# Swapping side chains on a minibinder for an oxygenase ferredoxin

The target was the non-heme iron oxygenase ferredoxin subunit from Anaerolineae.

Target sequence: MAKQFVTFCNVDEIAPGQREVFDLDRLSVLVLNVEGQFFAVENMCSHEEYELAEGEVMGCCTLECPKHGATFDMRSGEALTAPAYQPIQVFRTRVVDGELQVELDI

Starting binder sequence: QAARAARERDADLAVSERELLNLILQAKIIWRHYRRKRTAERRALLRRLARELLEAIEQSRNPRVRRLAEQALERLEEEEEEEQQ

This is the structural model for those sequences.
């Protein structure tokens, strides 16, 4: 298996403060633009099968699950507060030629 | 020098198949993204992927991978047809 960057959209589609959900066959990815910095995380809370898409961003890099308030570091995927104890998957991002790309295992 | 050329062609084929599988994945992502909200920007990305898929299919020698790519291309073409209606 090799990781490769895959184009998800043009970078302008996700303005600062905005986010988008991208669905794959077996994975849903949430991409967030937080003050010009992109984060890509698995769109599923590790505590319970609940989407993170509507979660609040706190500070620069913390994402809160909307169901029970578990928080995660969007940089590392680490669970920061109960009730979550397992990390979520995070993905590298980059911008190349105006396109937002996400690194996936393919 | 013939041995070197053969190795380069074999490497090109392996990269071409991996590129085709990558293009198939991208097509699925972009198609689902376009279905959620149909914008000119997303349509332009679909058209570029459809062109790239068509070119890669013509170069592919793996029948299974080719069939998967043709299915992905069909979906992209169906979205374009719906816009023309």
């Amino acid at each position: 298996m090799a990781k490769q960057f895959v184009t998800f959209c043009n970078v302008d589609e996700i303005a600062p403060g905005q986010r988008e959900v991208f669905d794959l066959d077996r994975l849903s990815v949430l991409v967030l633009n937080v003050e010009g910095q992109f984060f890509a995380v698995e769109n599923m809370c590790s505590h319970e099968e609940y989407e993170l898409a509507e979660g609040e961003v706190m500070g620069c890099c913390t994402l809160e699950c909307p169901k029970h308030g578990a928080t995660f570091d969007m940089r590392s995927g680490e669970a920061l507060t109960a009730p979550a104890y397992q990390p979520i998957q995070v993905f590298r991002t980059r911008v190349v030629d105006g396109e937002l790309q996400v690194e996936l295992d393919i | 020098q013939a041995a070197r050329a053969a190795r380069e062609r074999d490497a090109d084929l392996a990269v071409s198949e991996r590129e085709l599988l990558n293009l198939i994945l991208q097509a699925k992502i972009i198609w689902r993204h376009y279905r959620r909200k149909r914008t000119a920007e997303r349509r332009a990305l679909l058209r570029r992927l459809a062109r790239e898929l068509l070119e890669a299919i013509e170069q592919s020698r793996n029948p299974r991978v080719r069939r998967l790519a043709e299915q992905a291309l069909e979906r992209l073409e169906e979205e374009e047809e719906e816009e023309q209606q």

Every structure here was computed, and every outcome reflects a prediction about the interface rather than a measured affinity.

1. The first mutant carried R42Y, in the binder's second helix, and its predicted affinity decreased. A flexible, positive arginine had become a neutral aromatic residue. Neither this mutant nor the starting design could be placed reliably on the target, so no contact explained the drop. The starting design remained the parent sequence, the best so far and the base for the next swap.

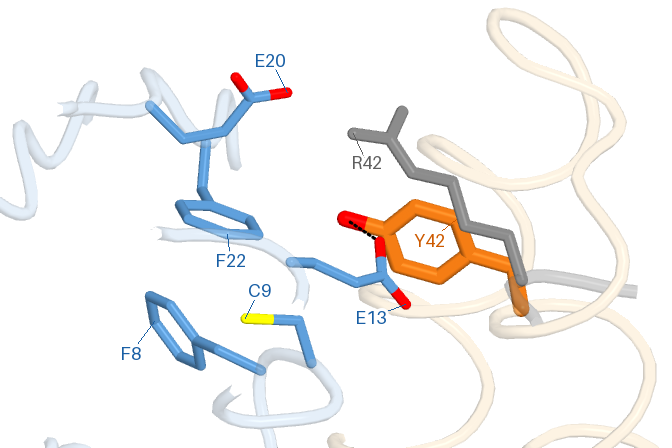
R42Y near target Glu13, Glu20 and Phe22, with the old side chain in gray, the new one in orange and target residues in blue. These views use one predicted model apiece and draw its polar contacts as dashes; the discussion ignores those that don't recur across predictions.

2. E41R, next door on the second helix, left predicted affinity about the same. The swap reversed a charge while keeping a long side chain, but the binding arrangement was uncertain with either residue. It was not carried forward.

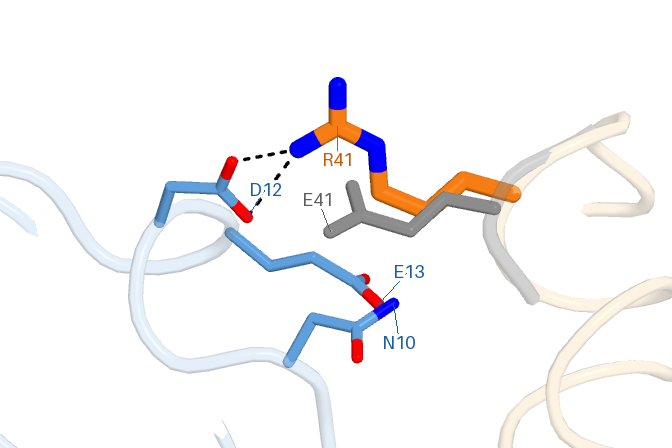
E41R with target residues Asn10, Asp12 and Glu13.

3. With Q26F, on the first helix, predicted affinity decreased. Phenylalanine offered a broad hydrophobic surface but lacked glutamine's side-chain hydrogen bonding. The models were too uncertain to show which difference mattered, and the binder kept Gln26.

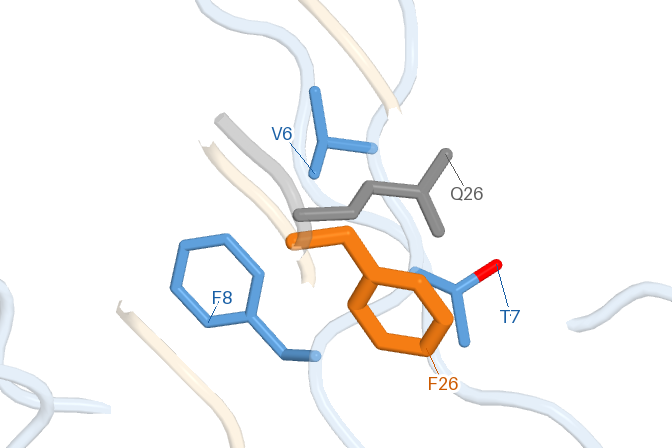
Q26F beside Val6, Thr7 and Phe8 of the target.

4. Pairing R32F on the first helix with R48N on the second decreased predicted affinity. The mutant gave up two positive charges, a plausible cost against an acidic target. There was no dependable complex to inspect, and the effects of the two swaps could not be separated. Both were dropped.

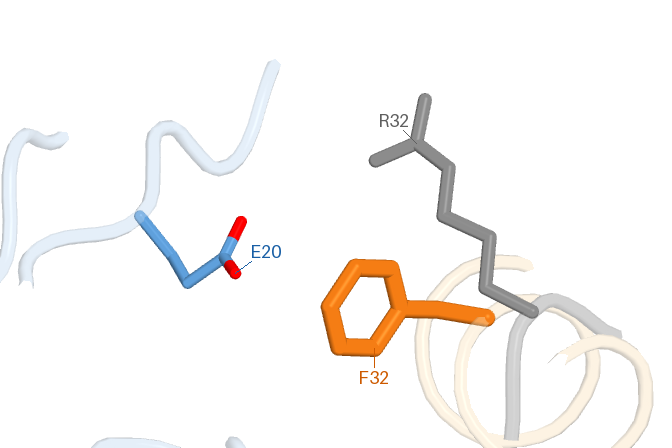
R32F and target Glu20, with the old binder laid onto the new pose.

5. R48M was tried alone, and predicted affinity decreased. Methionine preserved much of arginine's reach and flexibility on the second helix but none of its charge. That hinted that length alone was insufficient here, although the binder's position was too doubtful to confirm it.

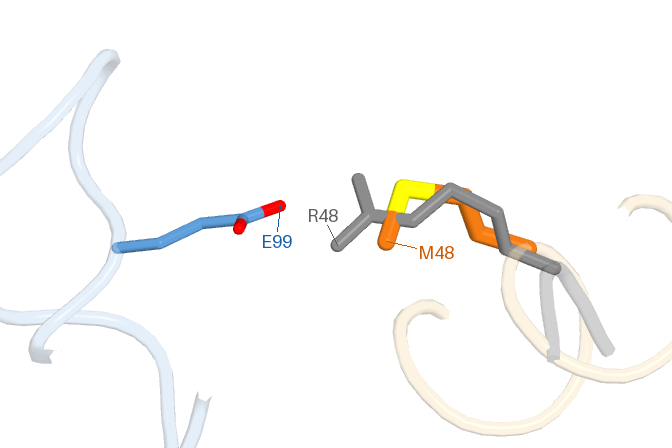
R48M with the target's Glu99.

6. A swap on the first helix, I30K, brought a decrease in predicted affinity. It put a long, charged side chain where a branched hydrophobic one had been. The site may have preferred a nonpolar residue, but no trustworthy contacts were available to check that idea.

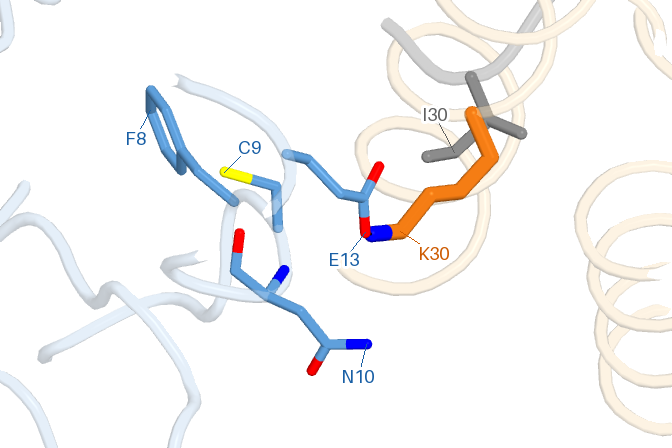
I30K near target Phe8, Cys9, Asn10 and Glu13, with the old binder overlaid on the new pose.

7. The I29Y mutant also showed decreased predicted affinity. Tyrosine added a bulky ring and a polar hydroxyl to the first helix. Either might have fitted poorly, though the docking remained unresolved. Ile29 stayed in the parent sequence.

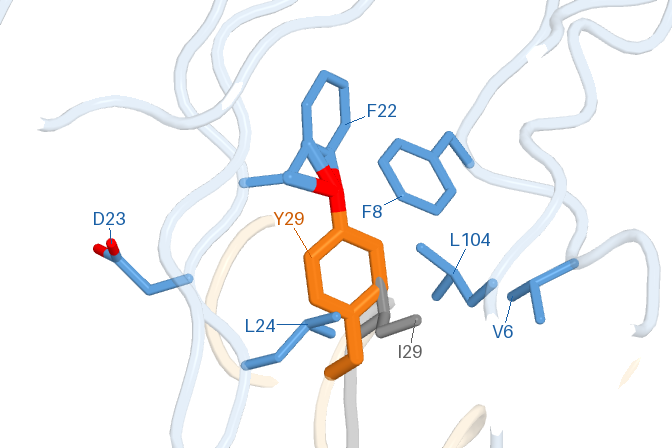
I29Y among target residues including Val6, Phe8, Phe22 and Leu24.

8. When R32Y and R36L were made together, predicted affinity decreased. These positions sat about one turn apart on the first helix, so one face of the binder lost two potential salt-bridge partners. With no reliable placement and two simultaneous changes, neither swap could be singled out.

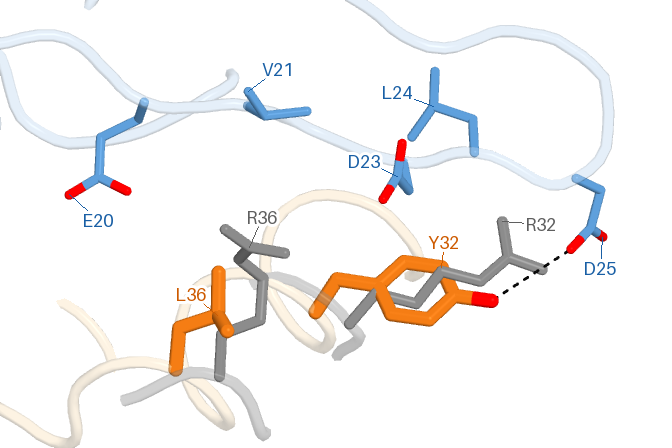
R32Y and R36L with target Glu20, Val21, Asp23, Leu24 and Asp25.

9. R48Y put an aromatic residue on the second helix and decreased predicted affinity. Contacts again offered no explanation, because the complex was poorly defined. Still, asparagine, methionine and tyrosine had now all appeared at binder position 48 in mutants with lower predicted affinity, and all three were uncharged.

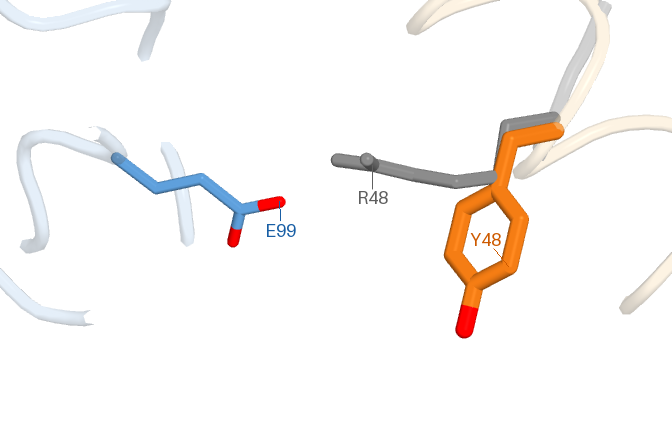
R48Y alongside target Glu99.

10. With R48K, predicted affinity was essentially unchanged. Unlike the parent sequence, this mutant had an interpretable contact, a salt bridge from binder Lys48 to target Glu99. That suggested why a positive residue was tolerated where neutral ones had fared worse. Without a clear gain, the parent sequence stayed as it was.

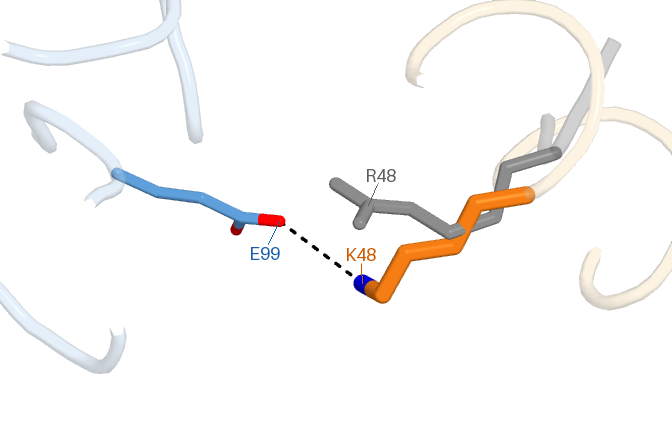
R48K alongside target Glu99.

11. R18L, on the first helix, increased predicted affinity. With Arg18 the binder had no well-defined placement, whereas Leu18 nestled against Ala2, Gln4 and Ile106, where the two ends of the target chain came together. A moderately sized hydrophobic residue probably suited this largely nonpolar patch better than a charged one. The mutant became the parent sequence.

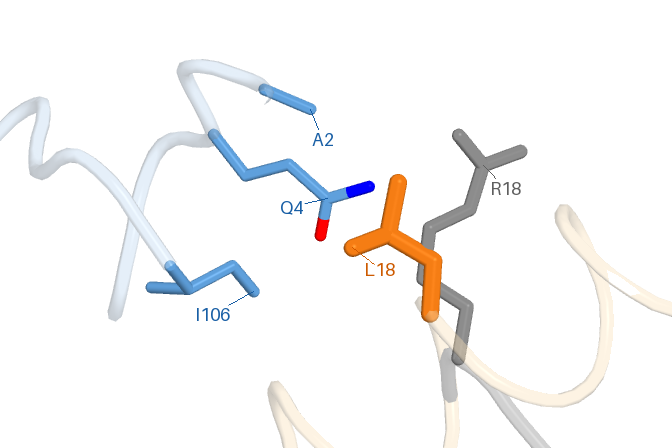
R18L with target residues Ala2, Gln4 and Ile106.

12. R36M, farther along the first helix, decreased predicted affinity relative to the new parent sequence. Binder Arg36 had formed a salt bridge with target Asp23 and a hydrogen bond to the backbone of target Val21. Methionine's side chain could supply neither and found no lasting contact, which likely explained the loss. Elsewhere, binder His33 switched its hydrogen bond from target Glu13 to Glu20, and binder Glu41 stopped resting against target Glu13. The swap was discarded.

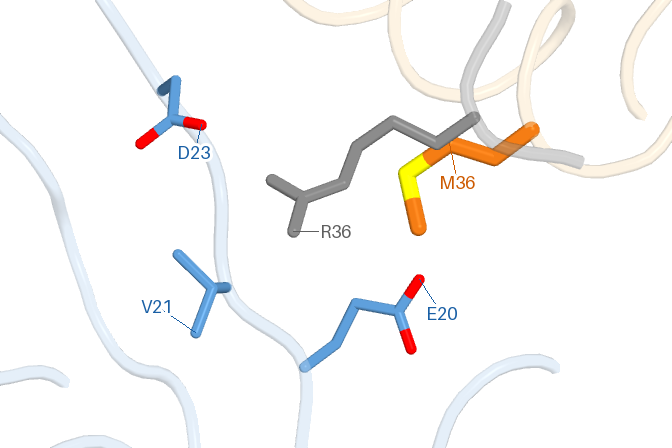
R36M near the target's Glu20, Val21 and Asp23.

13. Combining H33W and R36Y on the first helix caused a large decrease in predicted affinity. Binder His33 had hydrogen-bonded to target Glu13 and leaned on Phe22, while binder Arg36 had held target Val21 and Asp23. The mutant could no longer be docked with confidence. Crowding by tryptophan, loss of arginine's charge, or both may have been responsible, and neither swap was kept.

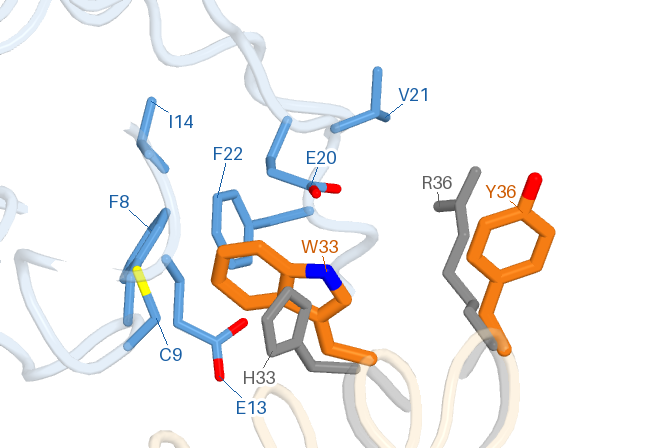
H33W and R36Y near target Glu13, Glu20, Val21 and Phe22, with the mutant laid onto the earlier design's pose.

14. Q1S, at the binder's N-terminus, was combined with R48K, and predicted affinity increased. Neither glutamine nor serine at position 1 engaged the target consistently, and Lys48 made the same salt bridge to target Glu99 as Arg48 had. Binder His33 gained packing against target Glu20, but contacts at the swapped sites did not explain the improvement. R48K alone had been neutral in a different parent sequence, so neither swap could take the credit. Both were carried forward.

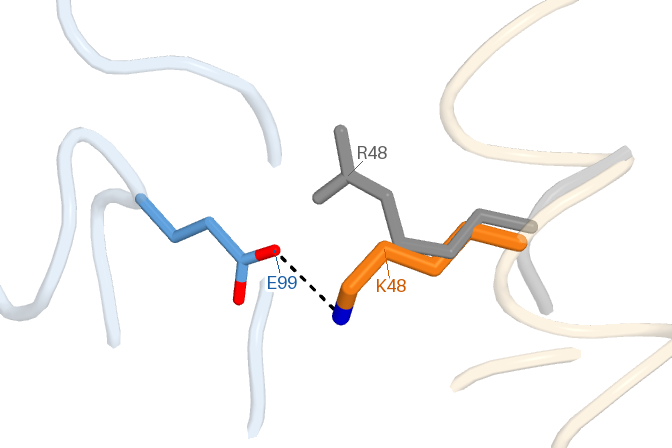
R48K with Glu99 of the target.

15. R42F and L45F, both on the second helix, sharply decreased predicted affinity. Binder Arg42 had lain against target Glu13 and formed a salt bridge with it, while binder Leu45 had touched target Thr7 and Cys9. With two phenylalanines, the binder lost its defined placement. One ring removed a charge partner and the other may have been too bulky, but their shares of the damage were unknown. The parent sequence stood.

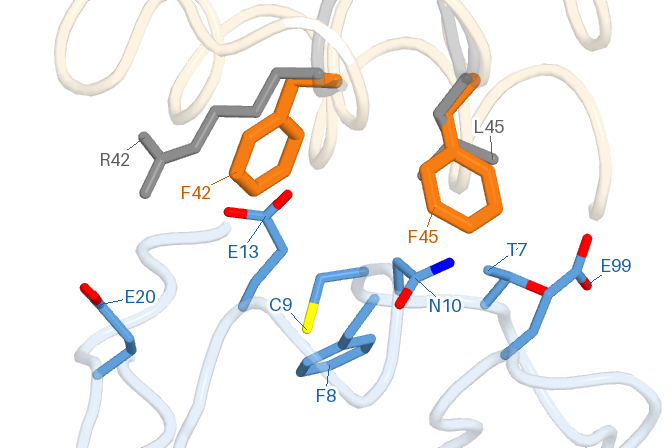
R42F and L45F with target residues including Thr7, Cys9, Glu13 and Glu20.

16. L21I and I30V, both on the first helix, together increased predicted affinity. Before and after, binder position 21 only grazed target Ile106, and position 30 only brushed target Thr7 and Phe8. The contact changes lay elsewhere: binder Gln26 gained a hydrogen bond to target Thr7, and binder Arg32 lost one to the backbone of target Leu24. The helix may have settled a little differently, though the contacts gave no clear cause. The double mutant became the parent sequence.

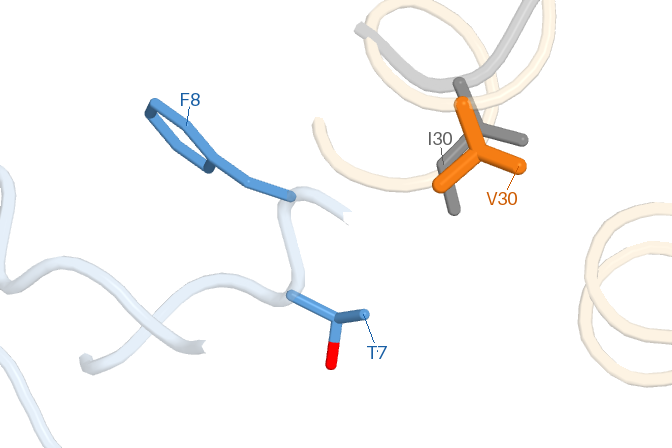
I30V beside target Thr7 and Phe8.

17. After L45K on the second helix, predicted affinity decreased steeply. Binder Leu45 had rested against target Cys9, and with lysine there the complex became uncertain. Partly burying a charge is costly, which could account for the result. Taken with the earlier phenylalanine mutant, this suggested a site suited to a medium-sized aliphatic residue, and the binder kept Leu45.

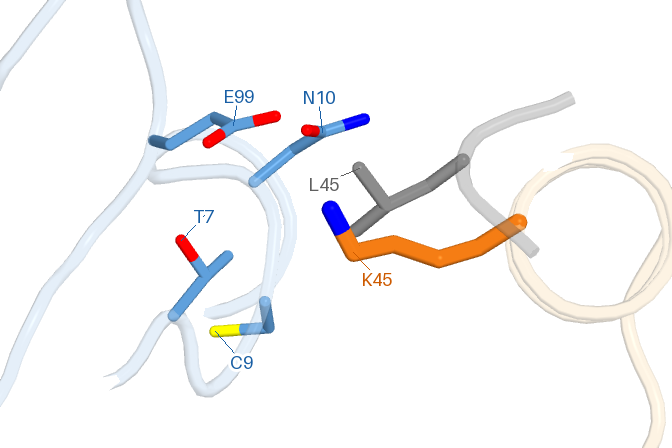
L45K near target Thr7, Cys9, Asn10 and Glu99.

18. The first-helix pair L18Y and R32K produced a large decrease in predicted affinity. Binder Tyr18 still touched target Ile106 but traded leucine's contacts with Ala2 and Gln4 for one with target Met1. Binder Lys32 merely lay against target Asp23, whereas arginine had hydrogen-bonded to that residue's backbone and formed a salt bridge with target Asp25. Binder Asn22 gained a hydrogen bond to target Gln4, and binder Gln26 lost its bond to target Thr7. Tyrosine's bulk or lysine's shorter reach could each have hurt, and the pair was dropped.

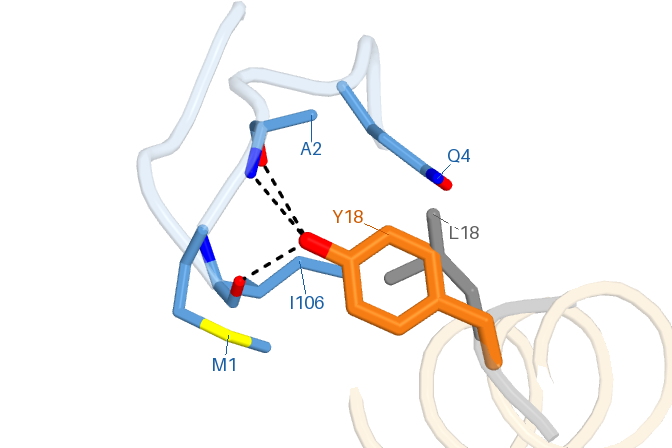
L18Y with target Met1, Ala2, Gln4 and Ile106.

19. E41S, near the start of the second helix, increased predicted affinity. Binder Glu41 had touched target Asn10 while holding its negative charge close to target Asp12 and Glu13. Serine hydrogen-bonded to all three, added a backbone hydrogen bond to Asn10 and sat against Glu13. Binder Thr39 also gained a hydrogen bond to target Glu13, and binder Leu45 gained contact with target Thr7. Relief of repulsion probably helped, but E41R had also removed the acid without benefit, albeit in an earlier parent sequence, so serine's small size and hydroxyl may have mattered too. The swap was kept.

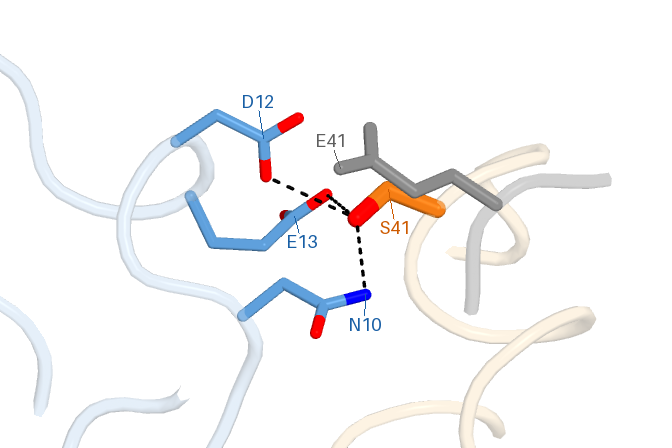
E41S beside the target's Asn10, Asp12 and Glu13.

That mutant was the best design overall, carrying Q1S, R18L, L21I, I30V, E41S and R48K. Its predicted affinity was far above that of the starting design, and its interface was modelled with confidence.

Final binder sequence: SAARAARERDADLAVSELELINLILQAKIVWRHYRRKRTASRRALLRKLARELLEAIEQSRNPRVRRLAEQALERLEEEEEEEQQ

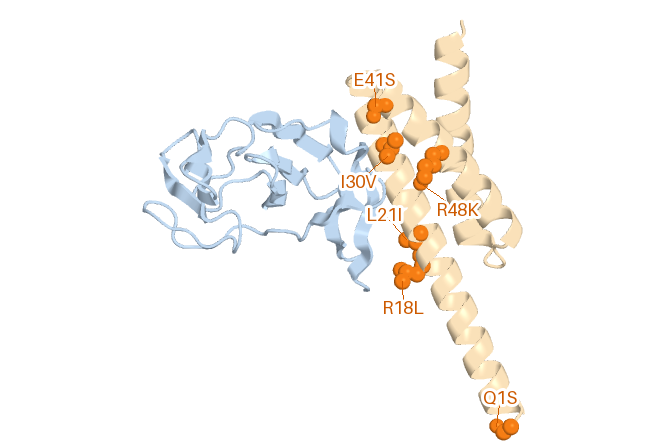
The whole final complex, with the target in pale blue, the binder in pale orange and side chains that differ from the start as orange spheres.

Taken together, the predictions favored a first helix with aliphatic residues facing the target's nonpolar surface. Binder Leu18 met target Ala2, Gln4 and Ile106, binder Leu25 covered target Val6, and binder Ile29 lay against target Phe8 and Leu24. Between them, binder Asn22 hydrogen-bonded to the backbone of target Phe5, and binder Gln26 rested on target Val6 and Thr7.

Around that patch, the predictions favored positive side chains opposite the target's acids. In the final model, binder Lys28 and Arg32 paired with target Asp25, binder Arg36 with target Glu20, and binder Arg42 with target Glu13 and Glu20. Arg32 and Arg36 also hydrogen-bonded to the target backbone, while binder His33 touched target Glu13 and Phe22 and bonded to Glu20. At binder position 48, either lysine or arginine could reach target Glu99. On the same helix, the models preferred leucine at position 45, against target Thr7 and Cys9, and a small hydrogen-bonding residue at position 41.

The predictions argued against removing the positive charge at binder positions 36, 42 or 48, putting lysine at 30 or 45, or leaving an acid at 41 beside target Asp12 and Glu13. They also gave no support to adding aromatic bulk: every mutant that introduced phenylalanine, tyrosine or tryptophan had lower predicted affinity, although several carried a second swap.